The target is a bacterial 8-oxo-dGTP diphosphatase.

Target sequence: MKRMKIATAAIISRNGKYLIAKRKVGGIVGGKWEFPGGKVDGDESPKGALARELNEELDINANVGEIFDEHVHRYSTGTIKCLAYKIDFFTGKIELKEHDELRWVFPREFDKIDFVGNDKPICKKIRKLYS

Starting minibinder sequence: SEEDRYIAELEELNYSAAEVYMENLLDVLKEQGKTKEQIQAFLRRAIRELENPKARAVARRALRKLQ

A model of the two together, with the target as the first chain:
Amino acid sequence: MKRMKIATAAIISRNGKYLIAKRKVGGIVGGKWEFPGGKVDGDESPKGALARELNEELDINANVGEIFDEHVHRYSTGTIKCLAYKIDFFTGKIELKEHDELRWVFPREFDKIDFVGNDKPICKKIRKLYS
Amino acid sequence: SEEDRYIAELEELNYSAAEVYMENLLDVLKEQGKTKEQIQAFLRRAIRELENPKARAVARRALRKLQ
């Protein structure tokens, strides 16, 4: 029996700015922006998986807080639940391991940023907080 | 075709969702009786055709795991 698969995203804010990322693609610069995250493996909790992914990808130790947004998407291959969590705080210095670039951006800048499609609802929700 | 649909759906995904999608897709292809060679051929097509660099990276990783 297949279980619903879960993908996670981290909402990291600092001084009104939000951390966004662009992943490496064979050394090619460019592409779309996303919020950092990863899939939930095995029997991990979603919060545990997100903390692990932030440690592996960004070399930080994050305190994963409350859920910010949740969407369930049905695809031809199965259902994916996307969970976005607020990050209460983190320790460590961010390292670029899996990403070409990281950027701290104000919500008012989101309109000029080419986000991947399934992160756009998160962007809209953040923008509403400052409207 | 089914492959056209898979590529179109992958185009809209961030990295974490694309990872999950690919895991599900590989299971679907295996359940359909696709050989390793057929799955590799699809992944090479996806690497060639995906404009989404996050989904392309996921496809490259999946191909490497099948080597």
């Amino acid at each position: 029996m297949k279980r619903m698969k879960i993908a996670t995203a981290a909402i990291i804010s600092r001084n009104g700015k939000y951390l966004i990322a662009k992943r490496k693609v064979g050394g090619i610069v460019g592409g779309k922006w996303e919020f950092p995250g990863g899939k939930v493996d095995g029997d991990e909790s979603p919060k545990g998986a997100l903390a692990r992914e932030l440690n592996e990808e960004l070399d930080i130790n994050a305190n994963v807080g409350e859920i910010f947004d949740e969407h369930v998407h049905r695809y031809s291959t199965g259902t994916i639940k996307c969970l976005a969590y607020k990050i209460d705080f983190f320790t460590g210095k961010i390292e670029l391991k899996e990403h070409d670039e990281l950027r701290w951006v104000f919500p008012r800048e989101f309109d000029k940023i080419d986000f991947v499609g399934n992160d756009k609802p998160i962007c809209k929700k953040i923008r509403k907080l400052y409207s | 075709s089914e492959e056209d649909r898979y590529i179109a759906e992958l185009e809209e995904l961030n990295y974490s969702a694309a990872e999950v999608y690919m895991e599900n897709l590989l299971d679907v292809l295996k359940e359909q009786g696709k050989t390793k060679e057929q799955i590799q051929a699809f992944l090479r097509r996806a690497i060639r055709e995906l404009e989404n660099p996050k989904a392309r990276a996921v496809a490259r990783r999946a191909l490497r795991k099948l080597q």

All structures and effects on binding described here are computer predictions, not measurements.

## Round 1: A17F

Ala17, in the binder's second helix, only grazes the target's Ala7, Ile80 and Asn118. What happens when it becomes phenylalanine?

Predicted binding is stronger, and the A17F design becomes the running best. The ring packs against those residues and reaches the target's His73, Tyr75 and Cys82, although the binder's Asn14, Ser16 and Glu19 lose some contact. Phenylalanine probably fills a largely nonpolar pocket that alanine leaves mostly empty.

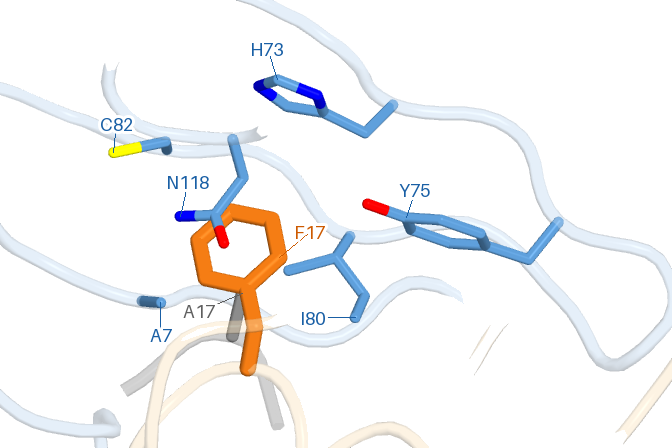
A17F, with the old side chain in gray, the new one in orange, and target residues Ala7, His73, Tyr75, Ile80, Cys82 and Asn118 in blue. Each close-up shows one of several predicted models, with close polar atoms joined by dashes; only those that persist from model to model count as bonds in the text.

## Round 2: F17M

The binder's Phe17 sits among the target's Ala7, His73, Tyr75, Ile80, Cys82 and Asn118. How does a flexible methionine compare?

Predicted binding is essentially unchanged, so Phe17 stays. Methionine misses Tyr75 and Cys82 but touches the rest of the pocket, suggesting that nonpolar bulk matters more here than an aromatic ring.

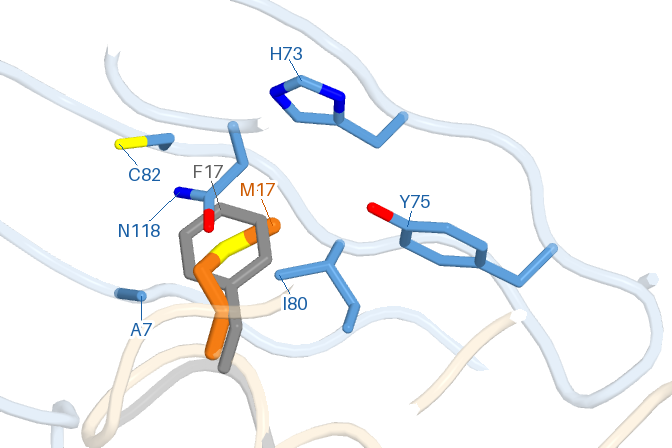
F17M among target residues Ala7, His73, Tyr75, Ile80, Cys82 and Asn118.

## Round 3: F17W

The binder's Phe17 reaches from the target's Ala7 to His73 and Tyr75. What does the larger ring system of tryptophan do there?

It is predicted to weaken binding, and the running best keeps Phe17. The binder can no longer be placed reliably on the target, so there are no contacts to interpret. Tryptophan may simply be too big for the pocket.

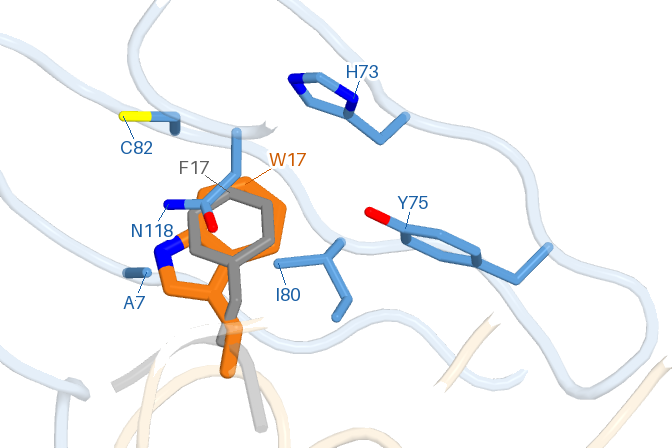
F17W with target residues Ala7, His73, Tyr75, Ile80, Cys82 and Asn118.

## Round 4: L13H

Leu13, in the loop between the binder's first and second helices, rests against the target's Tyr75. What follows from putting histidine there?

The modelled interaction gets weaker, and Leu13 is retained. No trustworthy arrangement of the complex emerges, leaving the cause uncertain. One possibility is that a polar ring is a poorer partner than leucine for Tyr75.

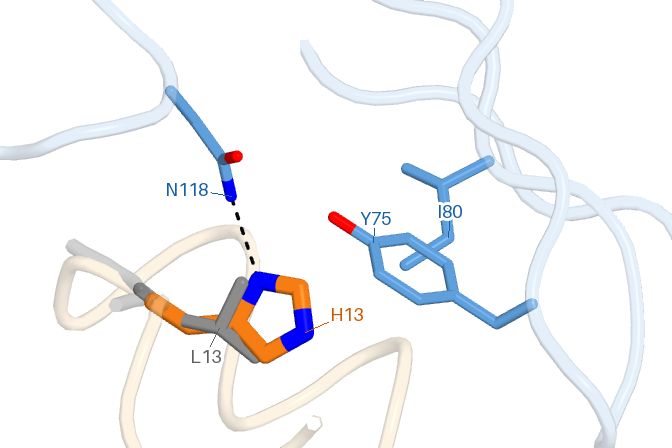
L13H beside target residues Tyr75, Ile80 and Asn118.

## Round 5: K54Y

In the running best, Lys54 of the binder's fourth helix hydrogen-bonds to the backbone of the target's Lys32. How does tyrosine fare in its place?

Predicted binding is much stronger, and the running best now carries A17F+K54Y. Tyr54 hydrogen-bonds to the target backbone at both Arg23 and Lys32 and lies against Arg23, Val25, Gly31 and Val116. The binder's neighboring Pro53 also picks up contact with the target's Val25. Tyrosine probably suits this patch because it offers a broad packing surface while still forming hydrogen bonds. Removing a positive charge near Arg23 and Lys32 may help too.

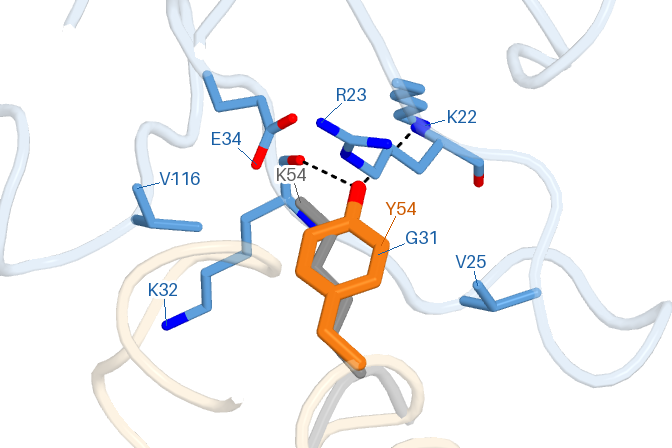
K54Y among target residues including Arg23, Val25, Gly31, Lys32 and Val116.

## Round 6: R5K

Arg5, in the binder's first helix, touches the target's Ser76. Does a switch to lysine matter?

Predicted binding stays about level, and the mutation is not adopted. Lysine touches Ser76 as well, so this contact does not appear to need arginine's guanidinium group.

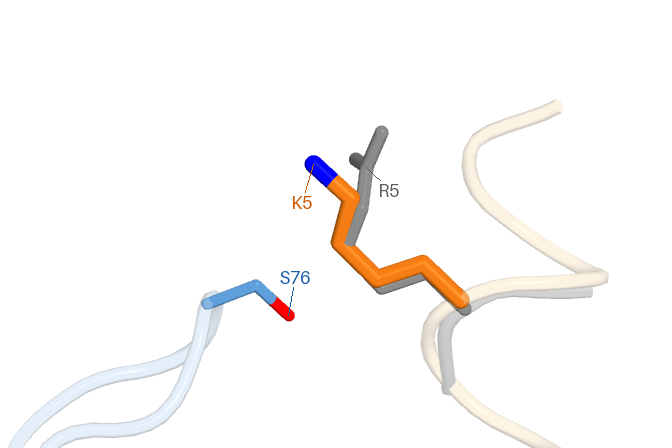
R5K next to the target's Ser76.

## Round 7: E12S

Glu12, at the end of the binder's first helix, forms backbone-to-backbone hydrogen bonds with the target's Gly117 and Asn118. What is the effect of a small, uncharged serine?

The modelled interaction is about the same, and Glu12 remains. Serine preserves these bonds, as one might expect when they involve only main-chain atoms.

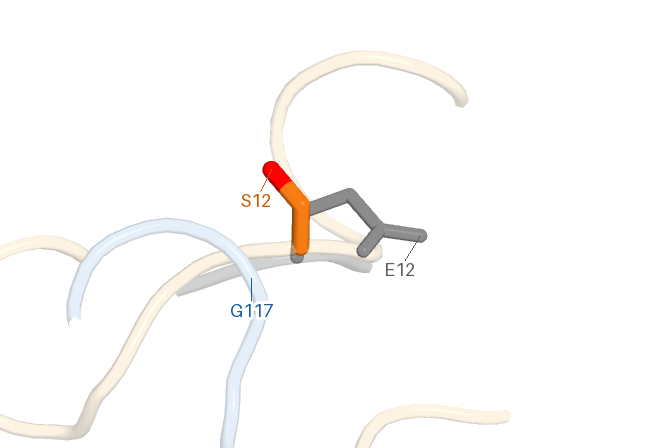
E12S next to the target's Gly117.

## Round 8: Y21L

Tyr21, in the binder's second helix, lies against the target's Tyr75 and Thr77. What happens with leucine instead?

Predicted binding is reduced, so Tyr21 stays. Leucine still meets Tyr75 but not Thr77, and the salt bridge from the binder's Glu23 to the target's Lys5 disappears. The longer aromatic side chain probably spans this surface better and helps position the helix.

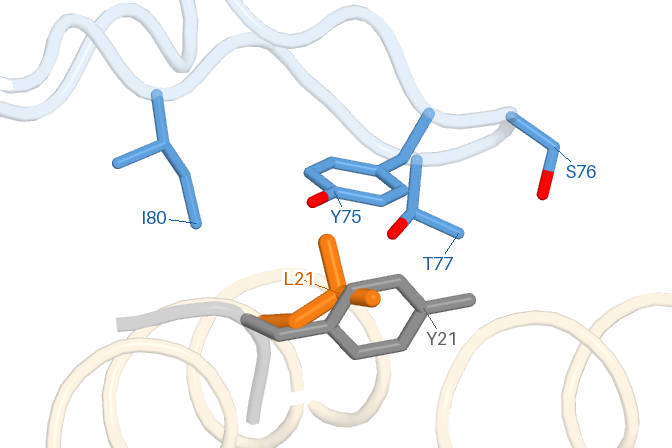
Y21L with target residues Tyr75, Ser76, Thr77 and Ile80.

## Round 9: E31D

Glu31, late in the binder's second helix, forms a salt bridge with the target's Arg3. What comes of shortening it to aspartate?

There is no clear change in predicted binding, and Glu31 is kept. Aspartate makes the same salt bridge, perhaps because the flexible arginine can accommodate either length.

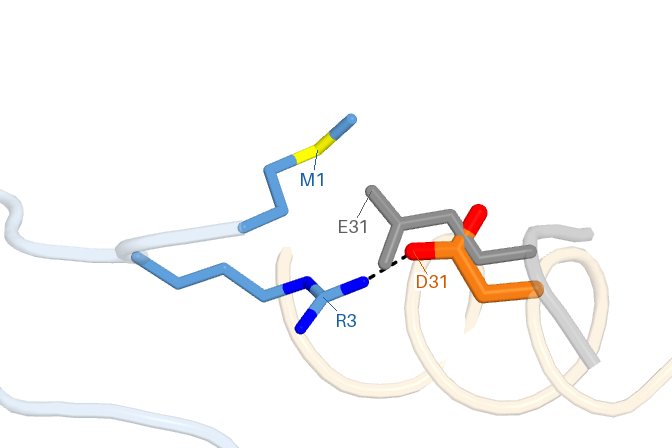
E31D near the target's Met1 and Arg3.

## Round 10: V28P

Val28, also in the binder's second helix, contacts the target's Thr77. How does the design respond to proline?

The mutation is predicted to weaken binding and is dropped. Proline loses Thr77 and only brushes the target's Lys2. Distant contacts shift too: the binder's Asn14 trades a hydrogen bond with the target's Asp119 for one with Glu34, and the binder's Glu12 gains a salt bridge to the target's Lys32. Proline cannot donate a helical backbone hydrogen bond, so it may distort the helix and alter how the binder sits.

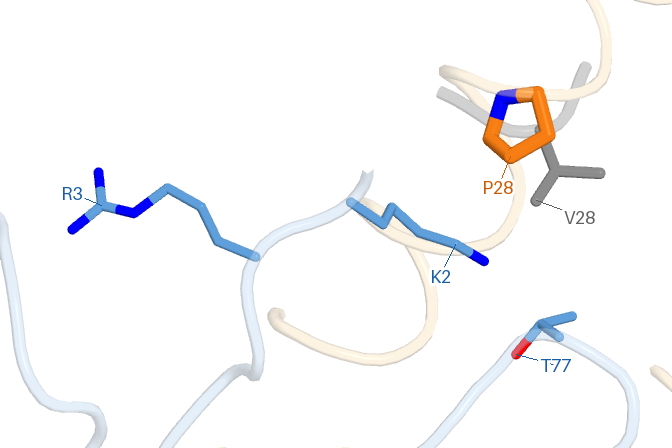
V28P with target residues Lys2, Arg3 and Thr77.

## Round 11: P53F

Pro53, in the binder's fourth helix, leans on the target's Val25. What does phenylalanine do here?

Predicted binding is practically unchanged, and Pro53 stays. The ring keeps Val25 and extends along the target loop from Ile28 to Gly31. The contacts do not explain why this wider coverage brings no gain.

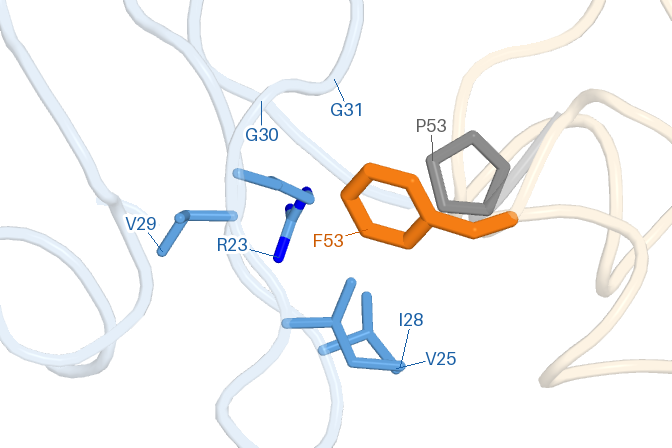
P53F beside target residues Arg23, Val25 and Ile28 through Gly31.

## Round 12: V20Y

Val20, in the binder's second helix, nestles against the target's Lys5, Lys39 and Ile80. What is the result of substituting tyrosine?

The modelled interaction gets stronger, making A17F+V20Y+K54Y the running best. Tyr20 keeps valine's contacts, adds the target's Ile6 and Ala7, and hydrogen-bonds to the target backbone at Ile6 and Val40. The binder's Glu19 gains a salt bridge to the target's Lys39, and the binder's Tyr21 a hydrogen bond to the target's Ser76. Meanwhile the binder's Asn14 changes its hydrogen-bond partner and Tyr15 loses a backbone bond. The longer side chain plausibly fills space that valine cannot reach, though the surrounding shifts may contribute.

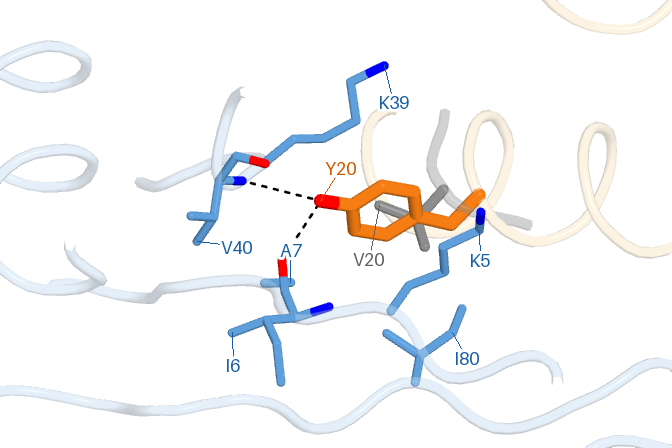
V20Y among target residues Lys5, Ile6, Ala7, Lys39, Val40 and Ile80.

## Round 13: S16A

Ser16, early in the binder's second helix, sits against the target's Gly38. What does removing its hydroxyl do?

Predicted binding holds steady, and the running best keeps serine. Alanine also touches Gly38, while elsewhere some contacts form and others break. The hydroxyl seems dispensable.

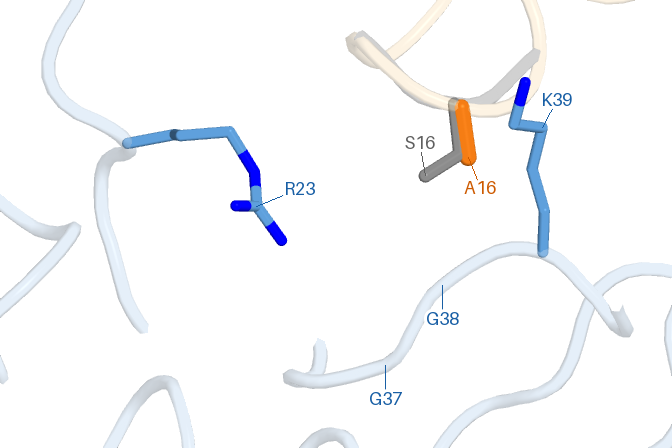
S16A with target residues Arg23, Gly37, Gly38 and Lys39.

## Round 14: E12D

The backbone of the binder's Glu12 pairs with that of the target's Gly117 and Asn118. How does aspartate compare?

It leaves predicted binding about where it was and is not carried forward. Asp12 gains a salt bridge to the target's Lys32 and more contact with Gly117, but loses the bond to Asn118. Together with the serine result, this suggests that the side chain here matters little.

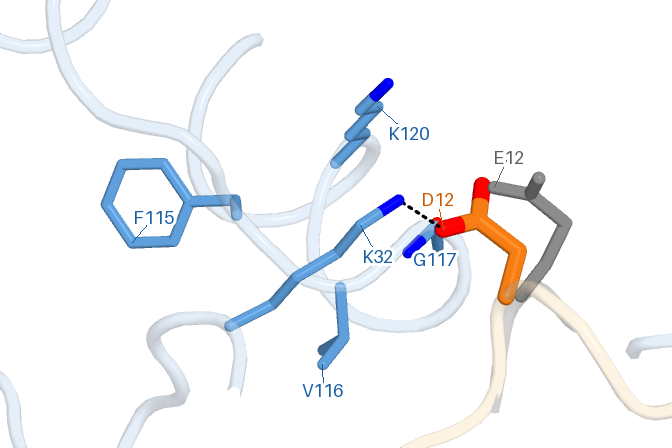
E12D near target residues Lys32, Phe115, Val116, Gly117 and Lys120.

## Round 15: L25Q

Leu25, in the binder's second helix, touches the target's Thr77. What happens when polar glutamine replaces it?

The modelled interaction is much the same, so Leu25 remains. Glutamine also reaches Thr77, implying that this contact does not demand a strictly nonpolar partner.

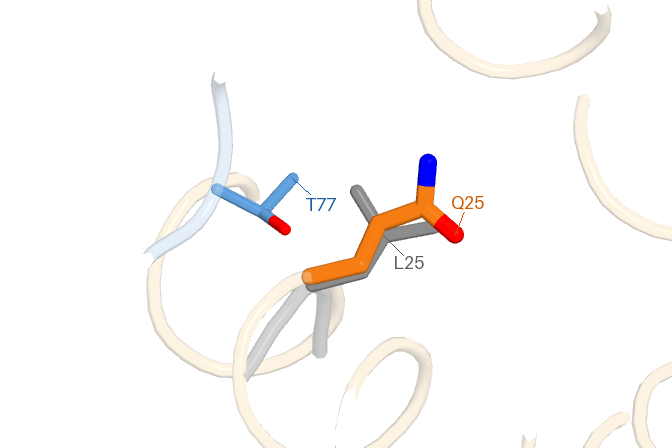
L25Q next to the target's Thr77.

## Round 16: F17Y

The binder's Phe17 occupies the target pocket lined by Ala7, His73, Tyr75, Ile80, Cys82 and Asn118. What does adding a hydroxyl to the ring do?

Predicted binding is weaker, and Phe17 is retained. Tyrosine forms a hydrogen bond to His73 but loses contact with Cys82. The bond probably fails to repay the cost of fitting a polar group into a snug pocket, consistent with methionine being tolerated and tryptophan disfavored.

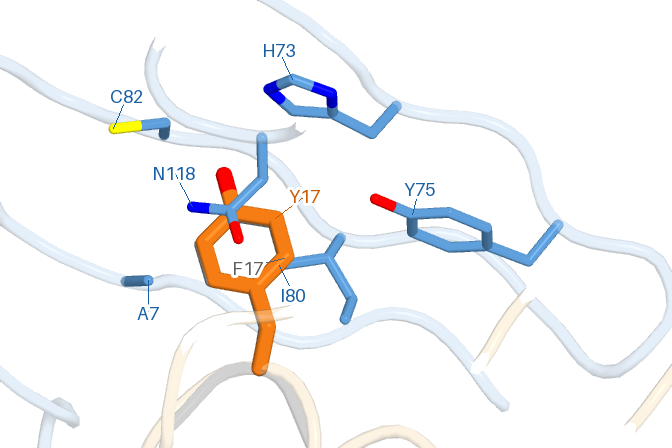
F17Y among target residues Ala7, His73, Tyr75, Ile80, Cys82 and Asn118.

## Round 17: L13I

The binder's loop residue Leu13 lies against the target's Tyr75. Does its isomer, isoleucine, behave differently?

Predicted binding is effectively unchanged, and leucine stays. Isoleucine maintains the Tyr75 contact, so the exact branching of this nonpolar side chain seems unimportant.

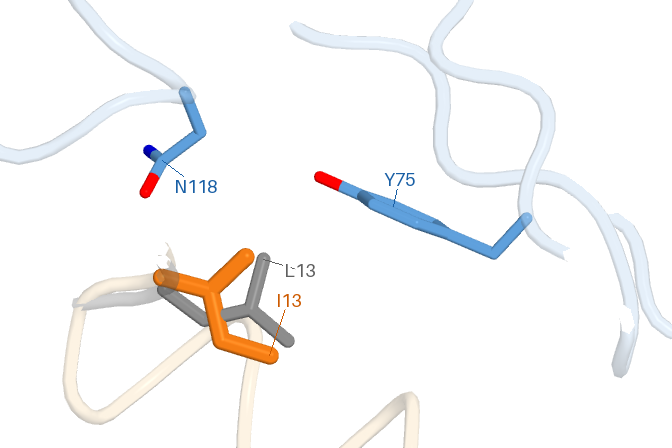
L13I beside the target's Tyr75 and Asn118.

## Round 18: Y20L

The binder's Tyr20 contacts the target's Lys5, Ile6, Ala7, Lys39 and Ile80 and hydrogen-bonds to the backbone of Ile6 and Val40. What happens with leucine?

Predicted binding is about equal, and Tyr20 remains in the running best. Leucine touches only Lys5, Lys39 and Ile80, so tyrosine's hydrogen bonds appear not to be essential. Being larger than valine may be what counts, but the contacts cannot confirm this, since leucine and valine touch the same residues.

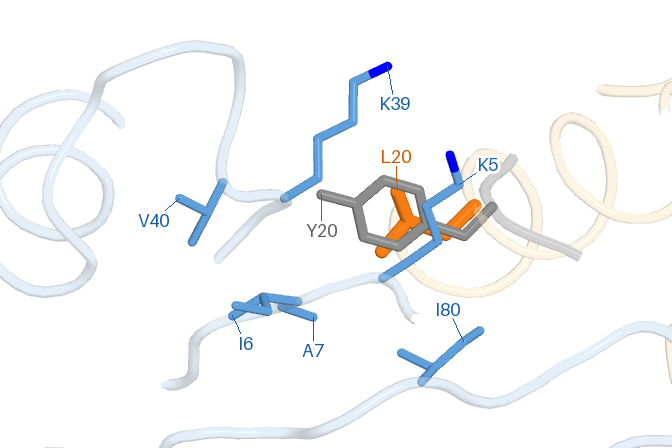
Y20L among target residues Lys5, Ile6, Ala7, Lys39, Val40 and Ile80.

## Round 19: L13K

The binder's Leu13 presents a nonpolar surface to the target's Tyr75. What is the effect of lysine?

The modelled interaction gets much weaker, and the mutation is discarded. Lysine still touches Tyr75 and even hydrogen-bonds to it, and the binder's Asn14 and Tyr15 regain hydrogen bonds. However, the target's Ser76 loses its contact with the binder's Arg5 and its hydrogen bonds to the binder's Glu9. A charge here may unsettle the neighboring first helix. With histidine also disfavored and isoleucine tolerated, the position appears to need a nonpolar side chain.

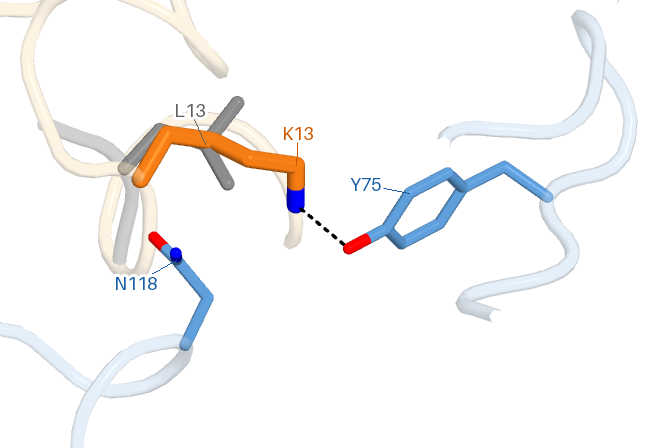
L13K beside the target's Tyr75 and Asn118.

## What this target wants from a binder

The best design overall carries A17F+V20Y+K54Y. Its predicted binding is much stronger than that of the starting design, and its interface is modelled with confidence.

Final sequence: SEEDRYIAELEELNYSFAEYYMENLLDVLKEQGKTKEQIQAFLRRAIRELENPYARAVARRALRKLQ

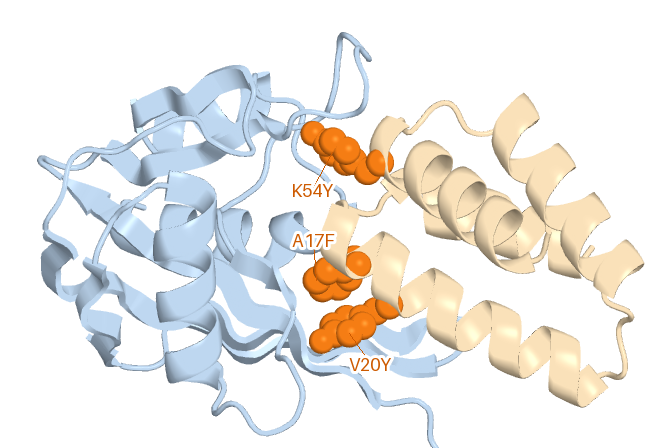
The final complex, with the target in pale blue, the binder in pale orange and the side chains of A17F+V20Y+K54Y as orange spheres.

The predictions favor well-fitted bulk at binder positions 17, 20 and 54. Position 17 needs a sizeable nonpolar side chain, phenylalanine or methionine, for the target pocket around Ala7, His73 and Ile80. At position 20, facing the target's Lys5, Lys39 and Ile80, tyrosine improves on valine and leucine does about as well as tyrosine. Position 54 gives the largest predicted gain, with a tyrosine that packs against the target's Val25 and Val116 and bonds to the backbone of Arg23 and Lys32.

They also favor preserving the contacts around the target's Tyr75 and Thr77, with leucine or isoleucine at binder position 13, tyrosine at 21 and a helix-compatible residue at 28. Binder positions 5, 12, 16, 25, 31 and 53 tolerate the substitutions tried, without clear benefit.

The predictions argue against alanine, tryptophan or tyrosine at 17, histidine and especially lysine at 13, leucine at 21 and proline at 28. Extra contacts or hydrogen bonds alone do not reliably improve predicted binding, and the size and polarity of a side chain appear to be the better guide.